Student: How can a nanobody cover an exposed patch of proline and phenylalanine while also satisfying the charged and polar groups around it? That is the problem at this site on a DUF953 domain-containing protein from an unclassified Gemella.

The target sequence is: MMQTFEENIKNFLKIISDDAQNKLSTEEGAIVFVGRSSCPFCRKFAPKLKNVVDQLEKNVYFVDSENVFDNNLVSFREKYNIKTVPALLILKNNEVKVVMDSSLSEKEIENFILA

The starting nanobody is: QVQLVESGGGLVQAGGSLRLSCAASRSDFSTYYIGWYRQAPGKQRELVADISTDGIANYADSVKGRFTIARDNAKNTAYLQMNSLKPEDTAVYYCNAMRDGPDPAELWGQGTQVTVSS

Predicted complex (target, then binder):
């Protein structure tokens, strides 16, 4: 039985975009996933991300791109050039890296997180 | 620039039908997954139906059996046929186009109003 999007992200820390912006400015190694359950590419990406971060024992912050109560979402996405979902971001050496490709393999996701 | 233009909305009596169209101005239309979303006043936008590049369709439970999504790649157009309309189908309907891979993109139309009167 395939797991739902919600099941795949249940251990992620759901936050709003203001909090995510703070994490990406101050928390070295912070991992942020931006997505929504209605997006087929997000549904494809989420289980791979879950498997990788479970193996690495790392936390992921989740920003719901459909959250109408997240007032900073547009500005947040503009700041980090998040044109599409799913998007995966990490703060590494005072630089935010971004990838927007649901076709990444688990190994490629791992490489993105660890590089 | 790729733009999506919805048409076919309007006022209709309950039990009636409408066909929405979503036209794209780009020849690469066939590379996009196409979705229809709707948003009623004071509610979250919800997915109504989507169709993959290979023509595989999915529907929300609330519209299954009444709505049909289709695409005509030769005309760069997707359609939402809405039959047996109910007042609760009243919303602004938005076309969405998404593409994955090394050249990802997401596009939204401006929306077309559908109003179903009792």
């Amino acid at each position: 039985m395939m797991q739902t999007f919600e099941e795949n992200i249940k251990n992620f820390l759901k936050i709003i975009s203001d909090d995510a912006q703070n994490k990406l400015s101050t928390e070295e190694g912070a991992i942020v996933f931006v997505g929504r359950s209605s997006c087929p590419f997000c549904r494809k990406f989420a289980p791979k991300l879950k498997n990788v971060v479970d193996q690495l024992e790392k936390n992921v912050y989740f920003v719901d791109s459909e959250n109408v109560f997240d007032n900073n979402l547009v500005s947040f996405r503009e700041k980090y050039n998040i044109k599409t979902v799913p998007a995966l971001l990490i703060l590494k050496n005072n630089e935010v890296k971004v990838v927007m490709d649901s076709s990444l393999s688990e190994k490629e996701i791992e490489n993105f997180i660890l590089a | 620039q790729v733009q999506l233009v919805e048409s076919g909305g309007g006022l209709v009596q309950a039990g009636g039908s409408l066909r929405l169209s979503c036209a794209a101005s780009r020849s690469d239309f066939s590379t996009y997954y196409i979705g229809w979303y709707r948003q009623a006043p004071g509610k979250q936008r919800e997915l109504v139906a989507d169709i993959s590049t290979d023509g595989i369709a999915n529907y929300a439970d609330s519209v299954k059996g009444r709505f049909t999504i289709a695409r005509d790649n030769a005309k760069n157009t997707a359609y939402l046929q809405m039959n047996s309309l109910k007042p609760e189908d009243t919303a602004v309907y938005y076309c969405n186009a998404m593409r994955d891979g090394p050249d990802p993109a997401e596009l939204w139309g401006q929306g077309t109003q559908v109003t179903v009167s009792s």

Tutor: The structures and outcomes here all come from prediction, and none is an experimental measurement. Numbering runs sequentially along each chain, without an antibody scheme.

At the start, the binder's Tyr33 in CDR1 lies against the target's Pro40 and Phe41, and Met98 in CDR3 against the target's Cys39 and Phe41. Framework Tyr37 hydrogen-bonds to the target's Arg36 and Ser38, while CDR3's Glu106 forms a salt bridge with that arginine.

Student: What happens in the binder's CDR3 with asparagine 96 to tryptophan, aspartate 100 to glutamine and proline 104 to threonine?

Tutor: Predicted binding is reduced, and the mutant has no reliable pose. Asp100 originally touches the target's Phe41, hydrogen-bonds to Ser102 and pairs with Lys44, while Pro104 rests on the target's Thr84. Glutamine cannot form that salt bridge, but the other mutations may matter too. The start remains the working design.

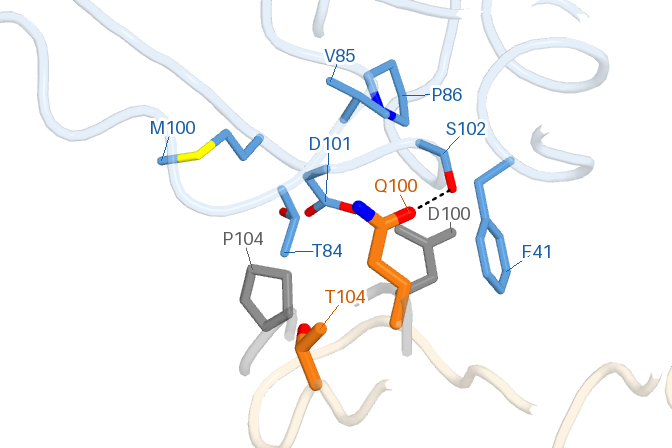
Aspartate 100 to glutamine and proline 104 to threonine near target Phe41, Thr84 and Ser102, with old side chains gray, new ones orange and target residues blue. Only one of the repeated predictions is pictured each time, with dashes for its possible hydrogen bonds; only those that persist from model to model count as bonds in the text.

Student: And methionine 98 to serine with aspartate 100 to glutamate?

Tutor: Predicted binding is sharply reduced, with no trustworthy placement. Glutamate keeps the negative charge, so I suspect the small, polar serine, which can hardly replace methionine's cover over the target's Cys39 and Phe41.

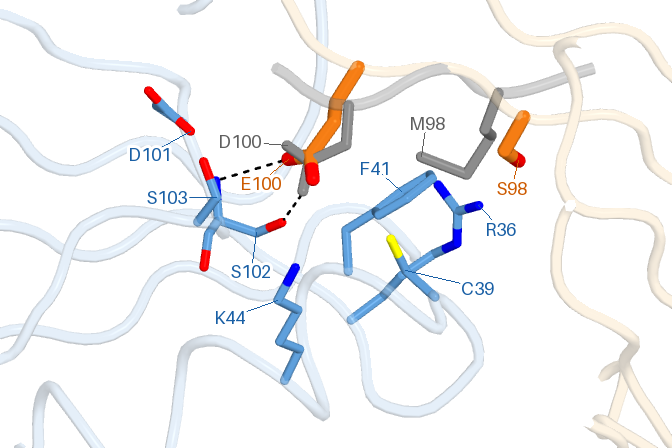
Methionine 98 to serine and aspartate 100 to glutamate, with target Cys39, Phe41 and Ser102.

Student: How about aspartate 50 to isoleucine in CDR2, with methionine 98 to tryptophan and proline 104 to leucine?

Tutor: This mutant also has greatly reduced predicted binding and no settled pose. Asp50 only grazes the target's Pro40 and Arg43 to begin with. All the new side chains are hydrophobic, but a rigid tryptophan may not fit where flexible methionine does.

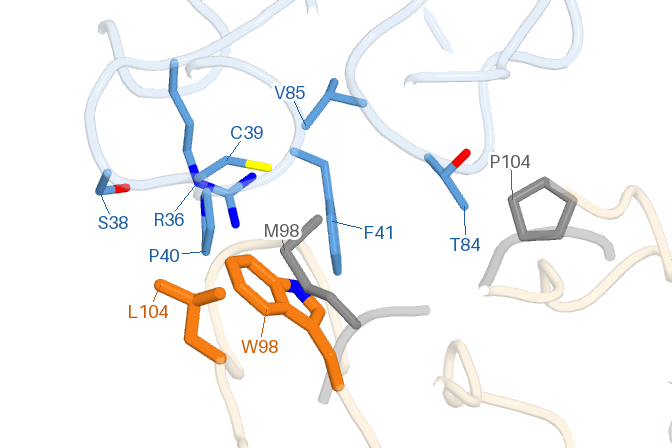
Methionine 98 to tryptophan and proline 104 to leucine beside target Cys39, Phe41 and Thr84.

Student: What about asparagine 96 to glycine with aspartate 100 to glutamine?

Tutor: Predicted binding is reduced. Gln100 gives up the salt bridge to the target's Lys44 but hydrogen-bonds to Thr84, Ser102 and the backbone of Val85 and Pro86. The binder's Asp50 also pairs with target Arg43. However, Gly96 loses a faint contact with target Arg36, the binder's Tyr37 loses hydrogen bonds to Arg36 and Ser38, and Met98 leaves target Cys39. Local gains can come with losses across the interface.

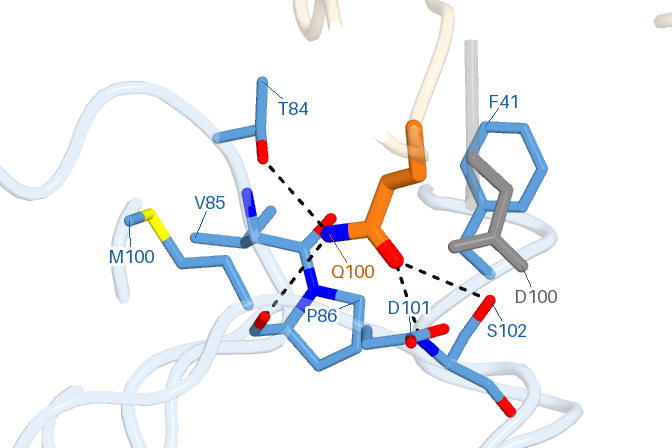
Aspartate 100 to glutamine among target Thr84, Val85, Pro86 and Ser102.

Student: Suppose we combine methionine 98 to tyrosine, aspartate 100 to leucine and alanine 105 to asparagine?

Tutor: The prediction is for much reduced binding, with no dependable pose. Ala105 only brushes the target's Thr84, so the others are likelier causes. Leucine's side chain cannot hydrogen-bond to target Ser102, and tyrosine may crowd target Phe41.

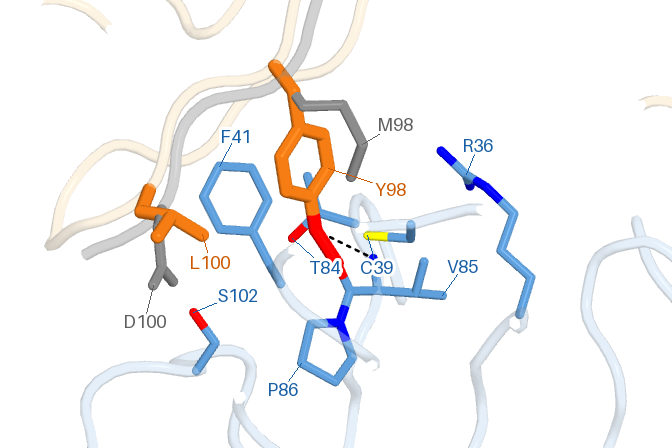
Methionine 98 to tyrosine and aspartate 100 to leucine near target Cys39, Phe41 and Ser102.

Student: And methionine 98 to serine with aspartate 100 to leucine?

Tutor: Again predicted binding is heavily reduced, and the placement is uncertain. The pair puts a polar group by the target's Cys39 and Phe41 and a greasy one by its Lys44 and Ser102, plausibly a mismatch at both places.

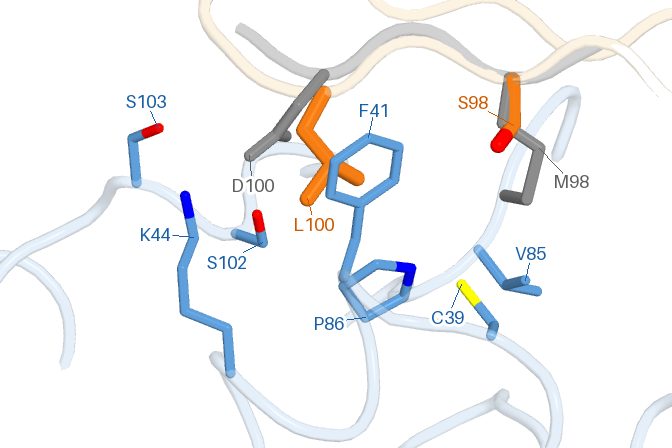
Methionine 98 to serine and aspartate 100 to leucine, overlaid on the earlier pose with target Phe41, Lys44 and Ser102.

Student: What does aspartate 100 to glutamate do alongside proline 104 to glycine?

Tutor: Predicted binding is improved, and this becomes the working design. Glu100 keeps the contact with target Phe41 and the hydrogen bonds to Ser102, and now packs against that serine. It remains near the like-charged target Asp101 and lacks the Lys44 salt bridge, so that bridge appears dispensable. Gly104 only skims the target's Lys83 and Thr84.

In the framework, Tyr37 loses its bond to the target's Ser38 backbone, but Gln39 reaches target Val68, and Gln44 gains target Asn67 and Phe69. A longer acid and a freer loop may let the nanobody settle differently, though their effects cannot be separated.

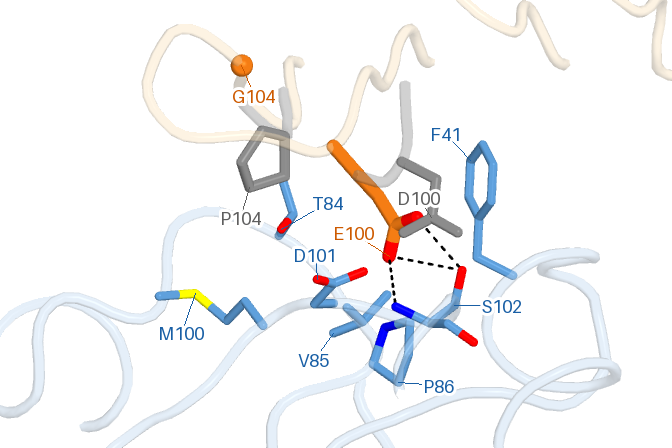
Aspartate 100 to glutamate and proline 104 to glycine, with target Phe41, Thr84 and Ser102.

Student: From there, what about tyrosine 33 to methionine and asparagine 96 to glutamate?

Tutor: Predicted binding is reduced. Met33 still covers the target's Pro40 and Phe41, and salt bridges form from Glu96 to target Arg36 and from Asp50 to target Arg43. Yet the framework loses its Gln39 contact with target Val68 and its Gln44 hydrogen bond to target Asn67. Added charge pairs do not guarantee a better fit.

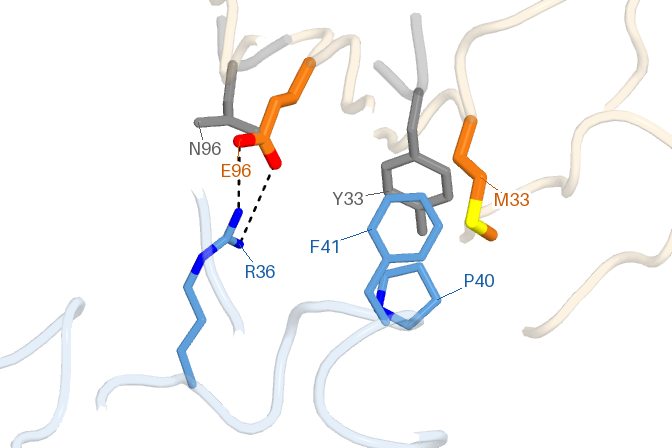
Tyrosine 33 to methionine and asparagine 96 to glutamate facing target Arg36, Pro40 and Phe41.

Student: And glutamate 100 to aspartate with alanine 105 to serine?

Tutor: The mutant shows reduced predicted binding. Asp100 keeps the hydrogen bonds to target Ser102 but now presses against the negative target Asp101, while Ser105 just grazes target Thr84. The framework's recent gains at the target's Asn67, Val68 and Phe69 disappear. Glutamate's reach may matter, although serine could contribute.

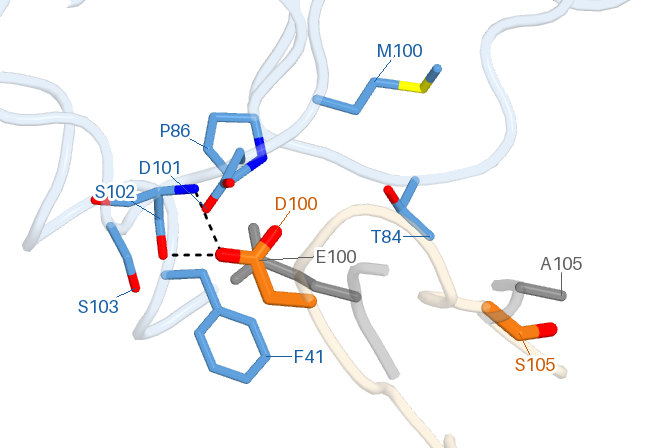
Glutamate 100 to aspartate and alanine 105 to serine near target Thr84, Asp101 and Ser102.

Student: What comes of tyrosine 33 to leucine, methionine 98 to leucine and alanine 105 to valine?

Tutor: Together they give improved predicted binding, and all enter the working design. Leu33 covers the target's Pro40 and Phe41 as tyrosine does. Leu98 keeps methionine's contacts with target Phe41 and Thr84 but drops those with Cys39 and Val85. Val105, like alanine, hardly meets the target. Compact, branched side chains may suit this surface, but the contacts alone do not explain the gain.

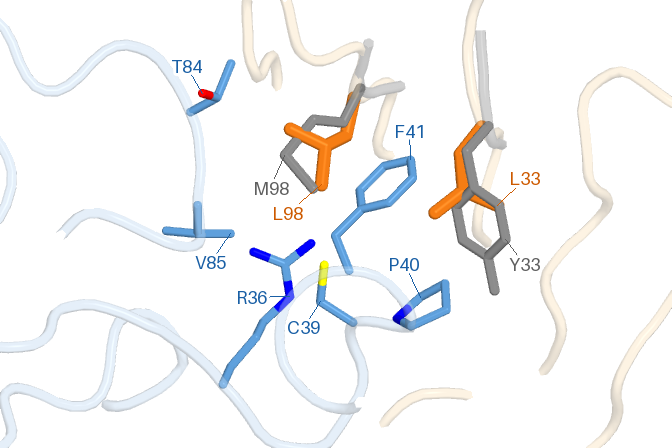
Tyrosine 33 to leucine and methionine 98 to leucine against target Pro40, Phe41 and Thr84.

Student: How does asparagine 96 to leucine with leucine 98 to alanine fare?

Tutor: Predicted binding is strongly reduced, and no convincing pose emerges. In the working design Asn96 now hydrogen-bonds to the target's Arg36, which leucine's side chain cannot do. Alanine is also probably too short to cover target Phe41 and Thr84.

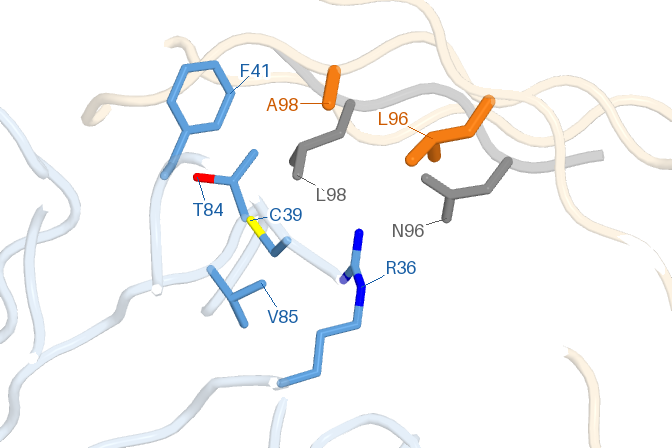
Asparagine 96 to leucine and leucine 98 to alanine, with target Arg36, Phe41 and Thr84.

Student: And asparagine 96 to glutamine with glutamate 100 to tryptophan?

Tutor: Here too predicted binding is greatly reduced, without a reliable pose. Glutamine may place its amide differently against the target's Arg36. The bigger change is tryptophan, which replaces the carboxylate serving target Ser102 with bulky rings.

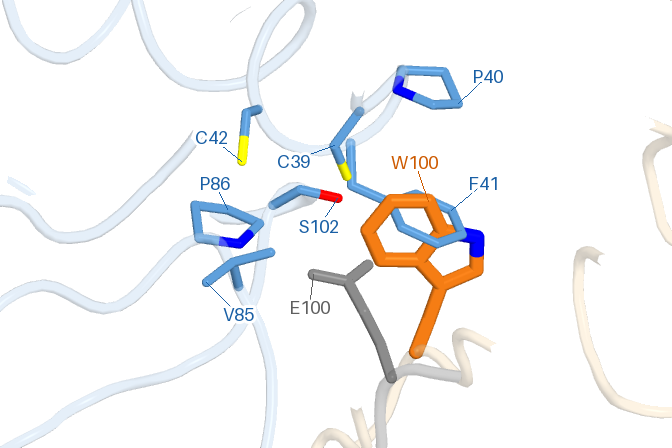
Glutamate 100 to tryptophan, overlaid on the earlier pose with target Phe41, Pro86 and Ser102.

Student: What about leucine 98 to proline and valine 105 to alanine?

Tutor: They leave predicted binding much reduced and the pose unresolved. Earlier working designs carry Ala105, so proline is the stronger suspect. It shortens the reach toward the target's Phe41 and Thr84 and may distort the CDR3 backbone.

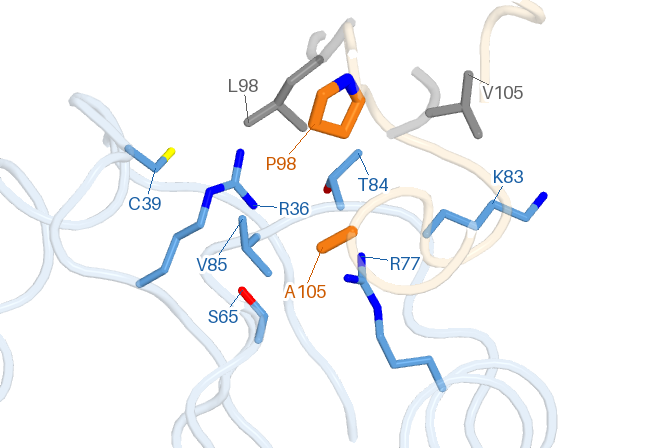
Leucine 98 to proline and valine 105 to alanine, overlaid on the earlier pose with target Lys83, Thr84 and Val85.

Student: Take aspartate 50 to glutamate, leucine 98 to threonine and glutamate 100 to glycine. What then?

Tutor: Predicted binding is severely reduced, with no credible placement. Asp50 makes only glancing contact with the target's Ser38 and Pro40. The CDR3 mutations probably matter more, since they shrink two side chains touching target Phe41 and remove the carboxylate by target Ser102.

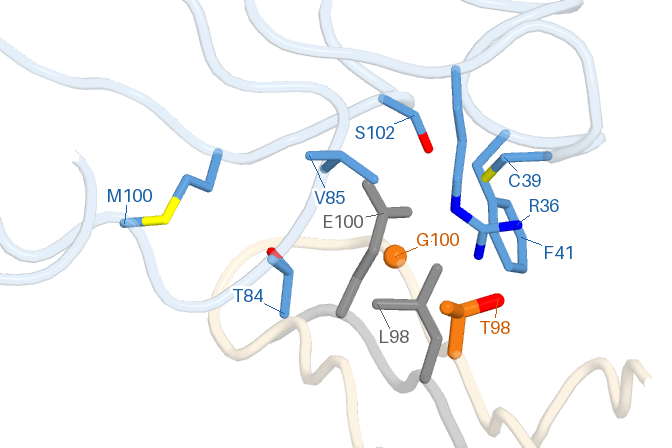
Leucine 98 to threonine and glutamate 100 to glycine near target Phe41, Thr84 and Ser102.

Student: And leucine 33 to lysine, with asparagine 58 to aspartate in CDR2?

Tutor: Predicted binding is reduced by a wide margin, and the pose is uncertain. Asn58 has no lasting target contact, whereas Leu33 sits on the target's Pro40 and Phe41. Burying a charge against those nonpolar rings is likely to be costly.

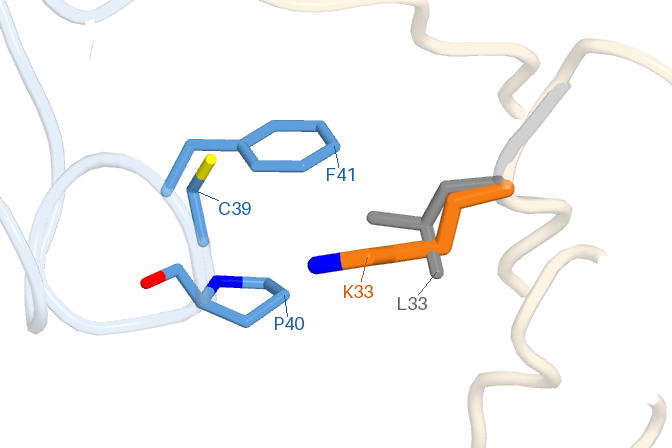
Leucine 33 to lysine, overlaid on the earlier pose with target Cys39, Pro40 and Phe41.

Student: What happens with leucine 98 to methionine and aspartate 103 to isoleucine?

Tutor: Predicted binding is sharply reduced, even though Met98 regains the target's Cys39 and Val85 while keeping Phe41 and Thr84. Neither residue at binder position 103 steadily touches the target, so the contacts do not explain the drop. Methionine serves in earlier working designs, which hints that isoleucine may disturb the loop.

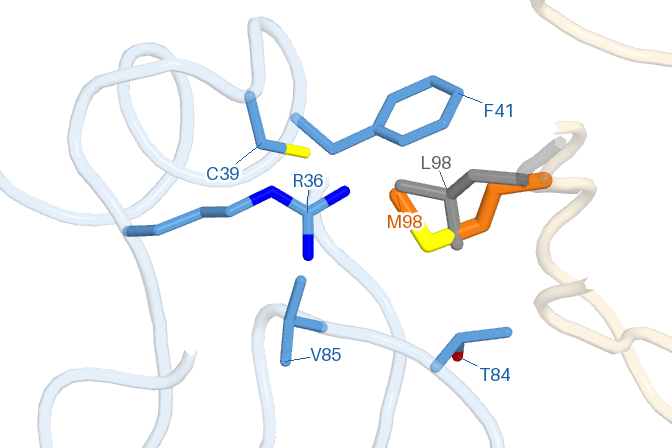
Leucine 98 to methionine beside target Cys39, Phe41, Thr84 and Val85.

Student: And threonine 53 to serine in CDR2, with aspartate 103 to glycine?

Tutor: Predicted binding is improved, so the working design takes both. Neither position has a steady target contact before or after, which suggests an indirect effect. Glycine next to Gly104 might help CDR3 turn, but serine's share is unknown.

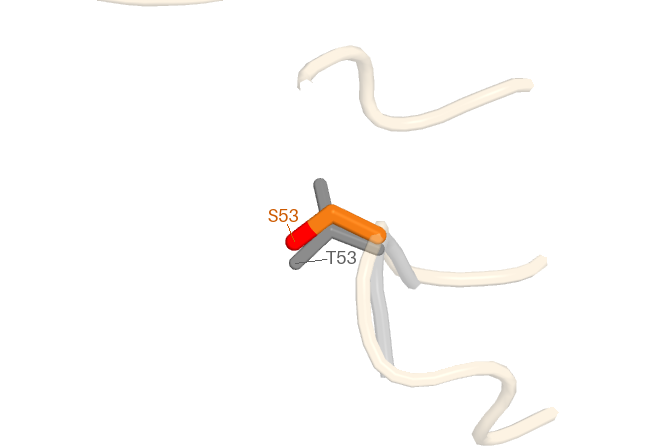
Threonine 53 to serine, with no target residue near enough to be drawn.

Student: What about leucine 98 to phenylalanine with arginine 99 to phenylalanine?

Tutor: The result is greatly reduced predicted binding and no trustworthy pose. Arg99 only brushes the target's Thr84, while Leu98 packs against Thr84 and Phe41. As with tryptophan and tyrosine, a ring at binder position 98 may fit poorly, though losing arginine could also alter the loop.

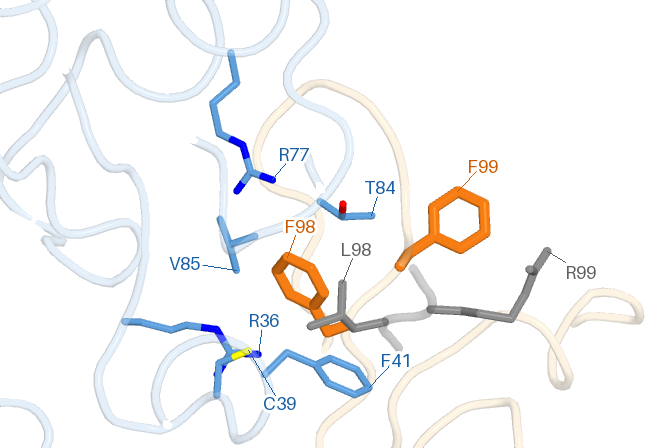
Leucine 98 to phenylalanine and arginine 99 to phenylalanine near target Arg36, Phe41 and Thr84.

Student: Which design comes out best overall?

Tutor: The one carrying Leu33, Ser53, Leu98, Glu100, Gly103, Gly104 and Val105. Its predicted binding is greatly improved over the start, and its interface is confidently modelled.

Its sequence is: QVQLVESGGGLVQAGGSLRLSCAASRSDFSTYLIGWYRQAPGKQRELVADISSDGIANYADSVKGRFTIARDNAKNTAYLQMNSLKPEDTAVYYCNALREGPGGVELWGQGTQVTVSS

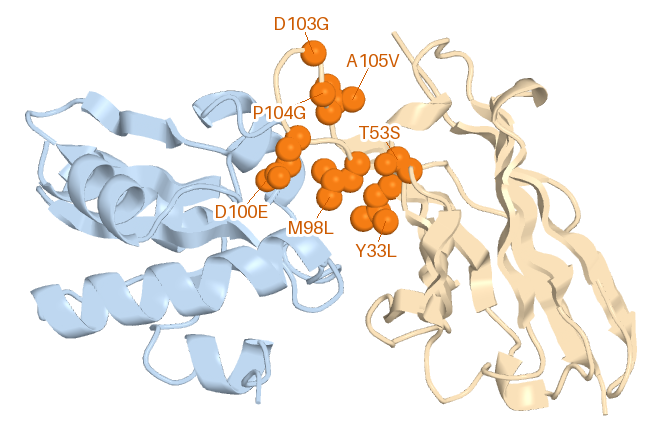
The final complex, with the target pale blue, the binder pale orange and side chains that differ from the start as orange spheres.

Student: So what does this target want from a binder?

Tutor: The predictions favor medium-sized hydrophobic side chains around the target's Phe41, with binder Leu33 also covering Pro40 and Leu98 also reaching Thr84. Around them they favor polar partners: Glu100 for target Ser102, Asn96 and Tyr37 for target Arg36, and Glu106 for target Arg36, Arg77 and the Lys83 backbone. The framework helps, with Tyr37 and Leu47 at target Ser38, and Gln39, Gln44 and Arg45 along the target's Asn67 to Phe69. Glycines at binder positions 103 and 104 may supply useful flexibility.

Every mutant combines mutations, so the cautions are inferences. In the binder, the predictions argue against lysine at 33, against small, polar, aromatic or proline residues at 98, against removing the acid at 100 or replacing Asn96, and against gaining salt bridges at the expense of the framework's contacts.